The target was a dodecin domain-containing protein from an Acidimicrobiia bacterium.

Target sequence: MPDRLDSNAVKIIEIMGVSTKSYEEAVDHAVAKAAESINGITNVEIITQTATVRDGNVVRYEATVKLSFVVR

Starting antibody Fv, numbered sequentially along each chain: VH: EVQLVESGGGLVKPGGSLRLSCAASGFTFSDYYMHWVRQAPGKGLEWVSSIYPSSDTTYYADSVKGRFTISRDNSGNSLFLQMNSLRVEDTAVYYCARQHFDITQSIFFYLIDNWGQGTLVTVSS VL: QSVLTQTPSASGTPGQRVTISCSGSRSDIDSLLVYWFQQFPGAAPQLLIYRNDERASGVPARFSGSKSDTSASLAISGLRSEDEAHYYCAAFDLKKRVHVFGGGTKVTVL

The two are predicted to dock like this:
């Protein structure tokens, strides 16, 4: 079945990626971690961006993403 | 206007070293993933190395691991490639490249959206 | 280990449609968004198509992209002499954390 039209189901997972440096690194960490065990990730959607703040400084960037991949 | 200007290429003998520089302007350099991509004369494009905005995370092609070091100076809007133990097969035009970045969208992209003019590295005895 | 394979050349006469294919030898391309560059002699590559089928700003509508299971295609309809260039497909391998490129296709306008 074609991967765009061939699946009766797409699995969606939510992962919060984290980084001490930036939101884009946080997103990339979530994607990289998921890609260790998941093939066929076709979409990444950023849901929320939050931060842990200490003494007026961001100490952790937090990005929650939905990852879509084809179930076979 | 996004500009990427490479410099530091030249002729070097096998086993020698060169340091490439890329001056960036027209965007907030510290926010962007940056890459070096090379093209041997008459050949296709080959990814060489990548560096994250934070400069702590770097990636290298297997062909250059242990010989090349990517780095950046975010306050000076500059990207660097230190090339050691050069080989004839490293002969190429080296491009500084910017990864597209748009976290204001609900979809995150992995693509190169801007290229410099390139600097030629020739490794010859 | 991912390799993007393109045929080395394609040709057409003015007004024809030329299609360039880009295929992966492994499942890596299934998890990736494919993008395309145009490169004229002596110049840097320029982004043409991204996210499989979206044109970069200023790219004429006669350029279109598509993707299936293991391959991506770039089509040039209404071929013009100024379209003579090398065309590269590219993608980001999510597992290996690297950008991969096809070998390029030289398009010749006859």

All structures and binding changes were computational predictions, and none was confirmed by measurement.

## Mutant 1: heavy-chain D56→Q

Heavy-chain D56, in CDR-H2, formed a salt bridge with K21 in a target loop. D56→Q left the predicted hold on the target looser than that of the starting design, which remained the incumbent, the best design so far. The mutant could not be placed confidently, but neutral glutamine probably gave up the attraction to lysine.

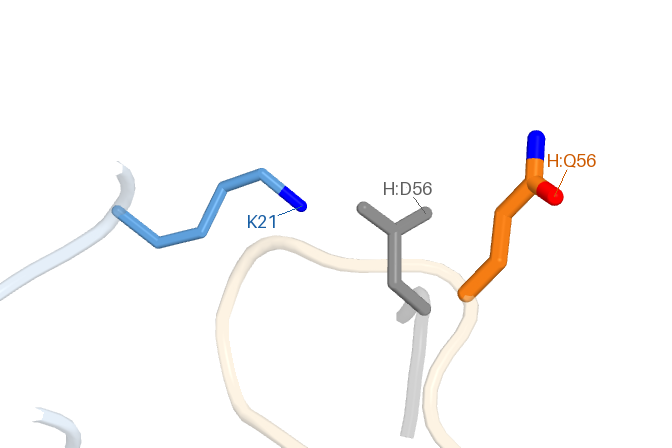
Heavy-chain D56→Q laid onto the earlier pose beside target K21, with the old side chain gray, the new one orange and the target blue. The close-ups each come from a single predicted structure, whose polar contacts are dashed; the text follows the consensus of the predictions, so the two can differ.

## Mutant 2: heavy-chain Y52→F/F108→W

Heavy-chain Y52 lay against E25 and hydrogen-bonded to D28, both on a target helix. Heavy-chain F108, in CDR-H3, spanned that helix's V27 and a target strand's V44. The predicted effect of Y52→F/F108→W was a looser hold. No reliable pose emerged, and either the missing hydroxyl or the bulkier ring could have been responsible.

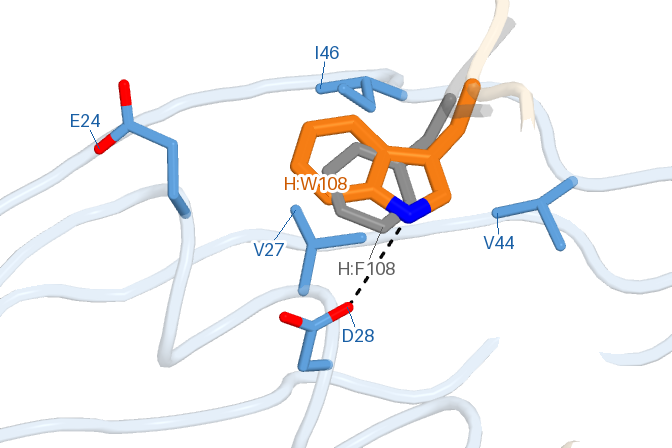
Heavy-chain F108→W with target E24, V27, D28, V44 and I46.

## Mutant 3: heavy-chain D56→E/light-chain R97→H

Heavy-chain D56 paired with target K21, while light-chain R97, in CDR-L3, formed a salt bridge with target D28 and touched A32. The binder bearing both edits was predicted to engage less tightly than the incumbent. Its placement was uncertain. Histidine, short and mostly neutral, seemed a poor substitute for arginine, though the longer glutamate may also have contributed.

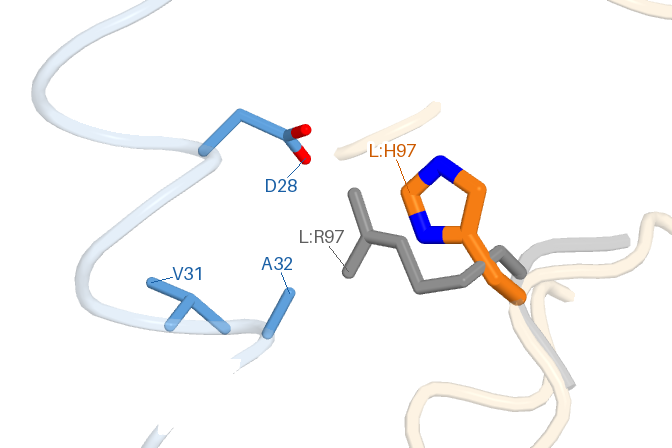
Light-chain R97→H with target D28, V31 and A32.

## Mutant 4: heavy-chain P53→T

Heavy-chain P53, in CDR-H2, only grazed target E24. Taking on P53→T improved predicted binding, and this mutant became the incumbent. The threonine hydrogen-bonded to target E25, which proline's side chain cannot do. That bond apparently outweighed the loss of packing between heavy-chain S54 and target K21.

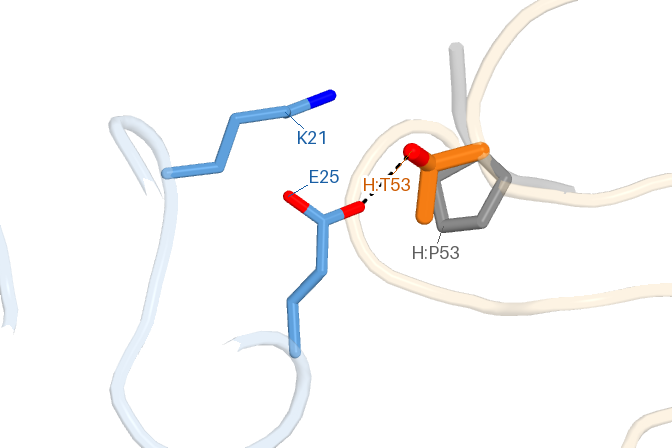
Heavy-chain P53→T with target K21 and E25, the old binder laid onto the new pose.

## Mutant 5: heavy-chain Y33→V/I103→L

Heavy-chain Y33, in CDR-H1, rested against target D28 and hydrogen-bonded to it. Heavy-chain I103, in CDR-H3, contacted target E24 and I46. Carrying Y33→V/I103→L, the binder was expected to attach less firmly. There was no dependable pose. Valine lacks tyrosine's reach and hydroxyl, a plausible cost that could not be separated from leucine's different branching.

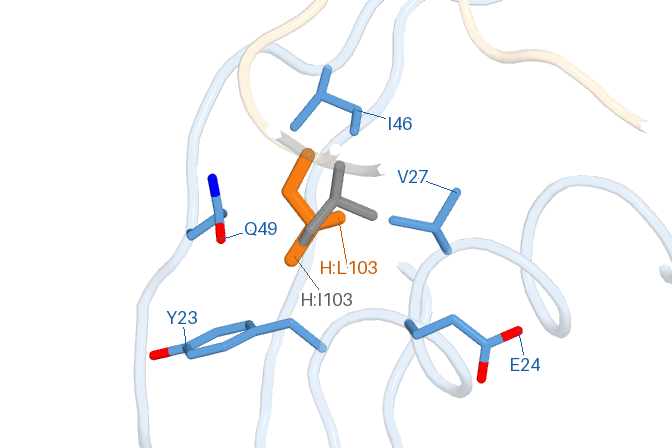
Heavy-chain I103→L with target Y23, E24, V27, I46 and Q49.

## Mutant 6: light-chain L94→S

Light-chain L94, in CDR-L3, nestled against I41 in a target loop. As a result of L94→S, much predicted affinity was lost. The new contacts could not be established, but small, polar serine probably removed an important hydrophobic contact.

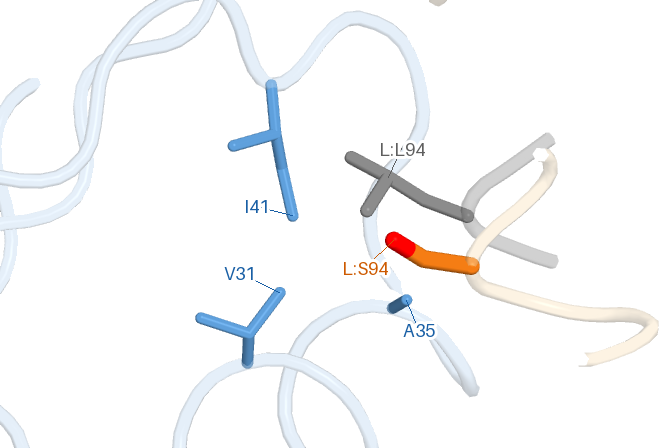
Light-chain L94→S with target V31, A35 and I41.

## Mutant 7: heavy-chain S106→D

Heavy-chain S106, in CDR-H3, made a backbone-to-backbone hydrogen bond with I46 on the target strand. S106→D left the modelled hold far looser than the incumbent's, with no trustworthy pose. Even a backbone bond needs its side chain accommodated, and aspartate's extra bulk, perhaps aggravated by its charge near target E45, may have prevented that.

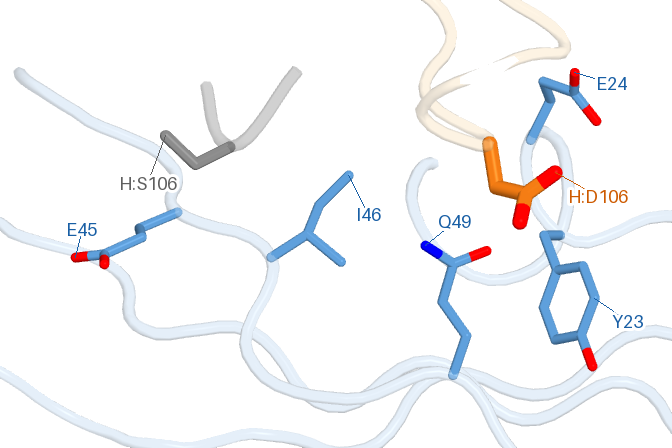
Heavy-chain S106→D laid onto the earlier pose, with target Y23, E24, E45, I46 and Q49.

## Mutant 8: heavy-chain D102→G

Heavy-chain D102, in CDR-H3, had no persistent contact with the target. The computed effect of D102→G was a tighter hold, and the edit joined P53→T in the incumbent.

Glycine made no lasting contact either, but its neighbours' contacts changed. Heavy-chain I107 now met target E45, and heavy-chain F108 reached target E24 and D28, while heavy-chain I103 left E24. Glycine's flexibility may have let the loop settle better, and shedding a negative charge may have suited this acidic surface.

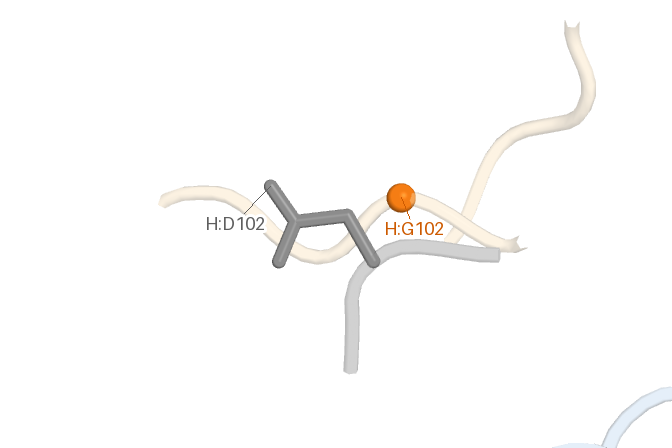
Heavy-chain D102→G, with no target residue close enough to be drawn.

## Mutant 9: heavy-chain Y110→P/light-chain D30→K

Heavy-chain Y110, in CDR-H3, leaned on target D28 and hydrogen-bonded to it. Light-chain D30, in CDR-L1, formed a salt bridge with target R4. The binder bearing both edits was predicted to engage far less tightly than the incumbent. Its pose was unresolved. Proline removed the hydroxyl-bearing ring and lysine could have repelled R4, so either edit might have done the damage.

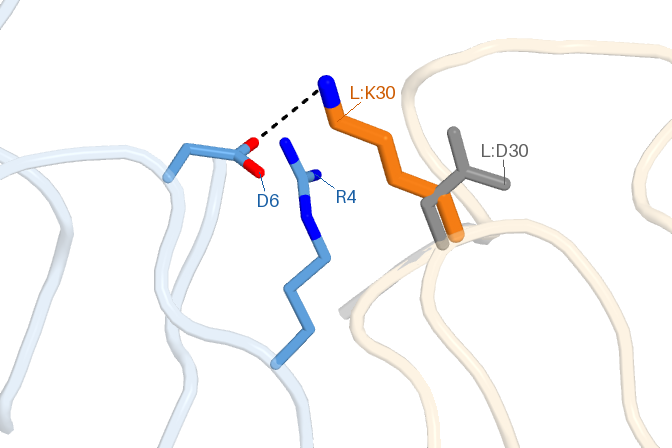
Light-chain D30→K with target R4 and D6.

## Mutant 10: heavy-chain Y52→D/F108→Q

By now heavy-chain Y52 only brushed target D28, whereas heavy-chain F108 contacted target E24, V27, D28 and V44 and shared a backbone hydrogen bond with V44. Taking on Y52→D/F108→Q brought a large predicted loss of binding. No convincing pose was found. Likely causes were the loss of aromatic packing, a new acid near D28, or both.

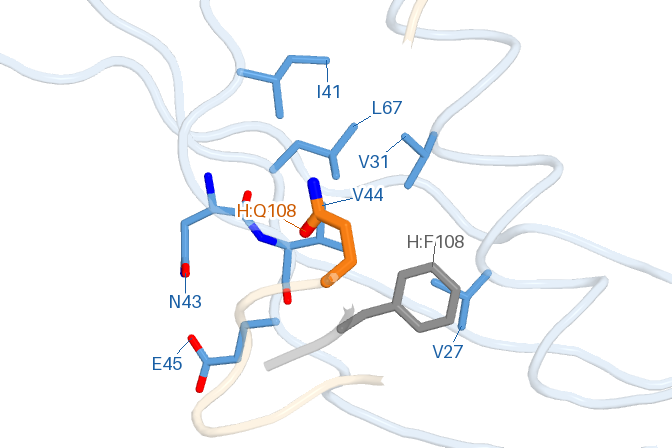
Heavy-chain F108→Q laid onto the earlier pose, with target residues including V27, V31 and V44.

## Mutant 11: heavy-chain Y33→K/S106→Y

Heavy-chain Y33 still hydrogen-bonded to target D28, and heavy-chain S106 to the backbone of target I46. Carrying Y33→K/S106→Y, the binder was expected to attach far less firmly. It could not be positioned reliably. Lysine's charge might have suited the acidic helix, but the lost ring or crowding at position 106 presumably mattered more.

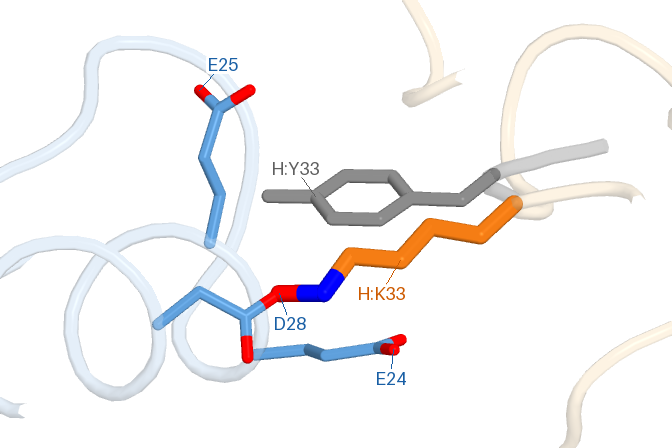
Heavy-chain Y33→K with target E24, E25 and D28.

## Mutant 12: heavy-chain I107→N

Heavy-chain I107 lay against E45 on the target strand. As a result of I107→N, predicted affinity was lost. Asparagine only skimmed target N43 and V44, and the flanking backbone bonds disappeared, from heavy-chain S106 to target I46 and from heavy-chain F108 to target V44. Isoleucine favors an extended backbone and probably kept this segment aligned with the strand.

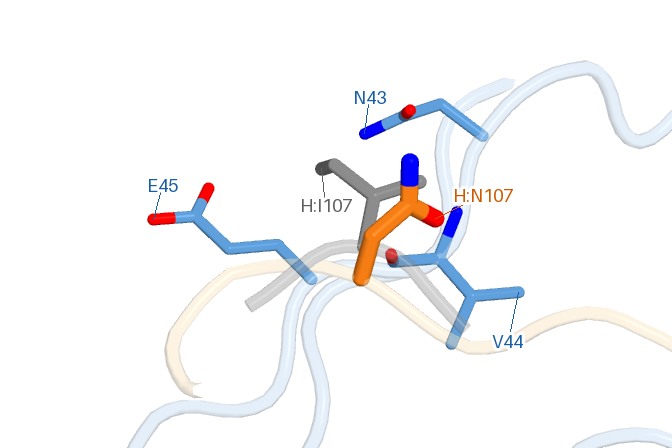
Heavy-chain I107→N with target N43, V44 and E45.

## Mutant 13: heavy-chain S54→P/Y110→K

Heavy-chain S54, in CDR-H2, scarcely reached target K21, while heavy-chain Y110 held target D28 through packing and a hydrogen bond. S54→P/Y110→K left the predicted hold far looser than the incumbent's. The geometry remained uncertain. Lysine may have failed to replace tyrosine's fit, or proline may have distorted CDR-H2.

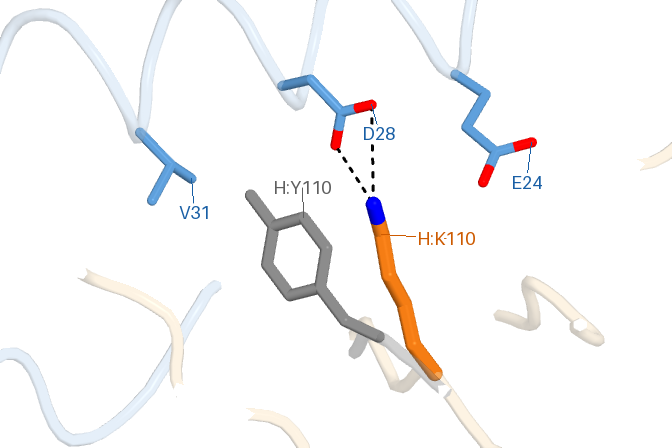
Heavy-chain Y110→K with target E24, D28 and V31.

## Mutant 14: heavy-chain S106→E

This edit placed a long acidic side chain where heavy-chain S106 paired with the backbone of target I46. The computed effect was a looser hold. The backbone bond survived, so the contacts did not explain the decline, although extra bulk or charge near target E45 was a possible cause.

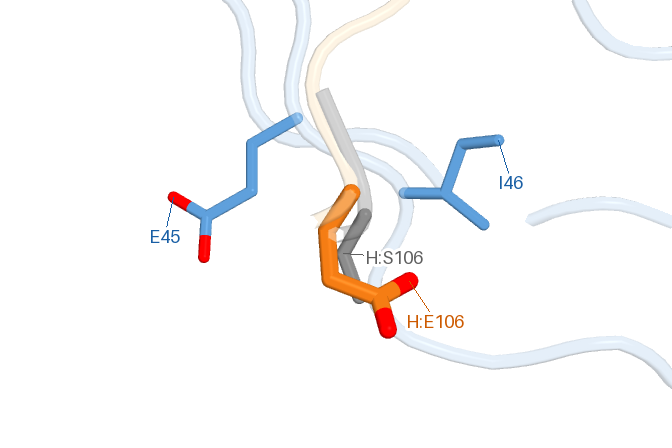
Heavy-chain S106→E with target E45 and I46.

## Mutant 15: heavy-chain S106→T

S106→T added just a methyl group to the same heavy-chain partner of target I46. The binder bearing it was predicted to engage less tightly than the incumbent. The backbone bond persisted and heavy-chain Y33 even gained contact with target E25, leaving no evident cause. Since neutral threonine also lost, serine's small size seemed a better explanation for this position than charge alone.

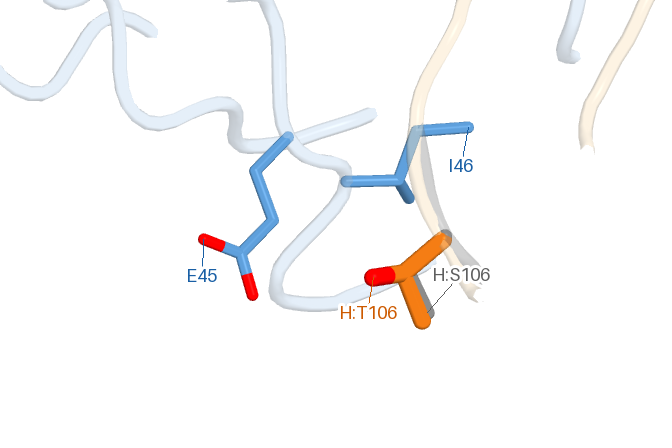
Heavy-chain S106→T with target E45 and I46.

## Mutant 16: heavy-chain I103→D

Heavy-chain I103 made a hydrophobic contact with target I46. Taking on I103→D brought a predicted loss of binding. Aspartate hardly reached I46, and heavy-chain F108 lost its packing against target E24 and D28. A short, charged side chain probably suited this nonpolar partner poorly and unsettled the loop.

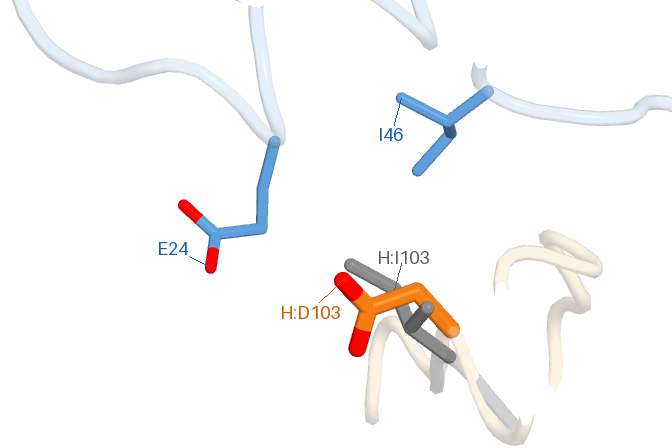
Heavy-chain I103→D with target E24 and I46.

## Mutant 17: heavy-chain F101→L/light-chain L33→F

Heavy-chain F101, in CDR-H3, rested on target E24 and D28, while light-chain L33, in CDR-L1, had no consistent target contact. Carrying both edits, the binder was predicted to attach far more firmly, and it became the incumbent.

The new leucine kept both contacts, and the new phenylalanine merely grazed target N43. Heavy-chain Y33, I103 and F108 gained packing against target E25, E24 and V31, respectively. Meanwhile heavy-chain F108 left target E24, and light-chain L94 left target V31. The benefit probably came from repacking across the loops, and neither edit could be credited alone.

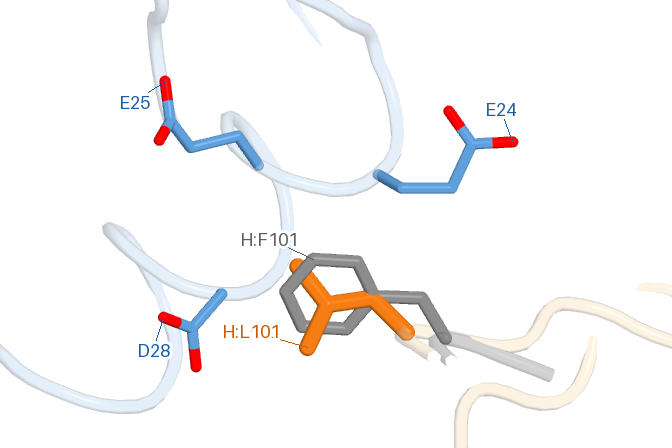
Heavy-chain F101→L with target E24, E25 and D28.

## What the predictions favored

The best design combined heavy-chain P53→T/F101→L/D102→G with light-chain L33→F and was predicted to bind far better than the start.

Final sequences: VH: EVQLVESGGGLVKPGGSLRLSCAASGFTFSDYYMHWVRQAPGKGLEWVSSIYTSSDTTYYADSVKGRFTISRDNSGNSLFLQMNSLRVEDTAVYYCARQHLGITQSIFFYLIDNWGQGTLVTVSS VL: QSVLTQTPSASGTPGQRVTISCSGSRSDIDSLFVYWFQQFPGAAPQLLIYRNDERASGVPARFSGSKSDTSASLAISGLRSEDEAHYYCAAFDLKKRVHVFGGGTKVTVL

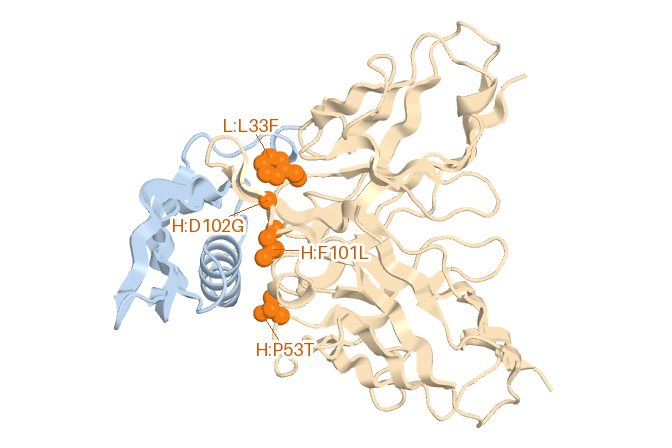
The final complex, with the target pale blue, the binder pale orange and side chains that differ from the start as orange spheres.

Against the target's acidic helix, the predictions favored hydrogen-bond donors supported by packing. Heavy-chain Y33 and Y110 and positively charged light-chain R97 converged on target D28, heavy-chain T53 bonded to target E25, and heavy-chain L101 covered target E24 and D28.

Along the target strand from V44 to I46, they favored backbone pairing with CDR-H3. In the heavy chain, that meant small serine at 106, isoleucine at 103 and 107, phenylalanine at 108 bridging helix and strand, and glycine at 102. At the target loop, light-chain L94 needed to stay hydrophobic against I41. Light-chain K95 added hydrogen bonds nearby and light-chain L32 added packing, although neither was varied.

The clearest things to avoid were larger side chains at heavy-chain 106, polar replacements at heavy-chain 103 and 107 or light-chain 94, and neutralizing heavy-chain D56. The predictions also favored keeping heavy-chain Y33, Y52, F108 and Y110 and light-chain D30 and R97, though less certainly, because these were only ever changed alongside another edit.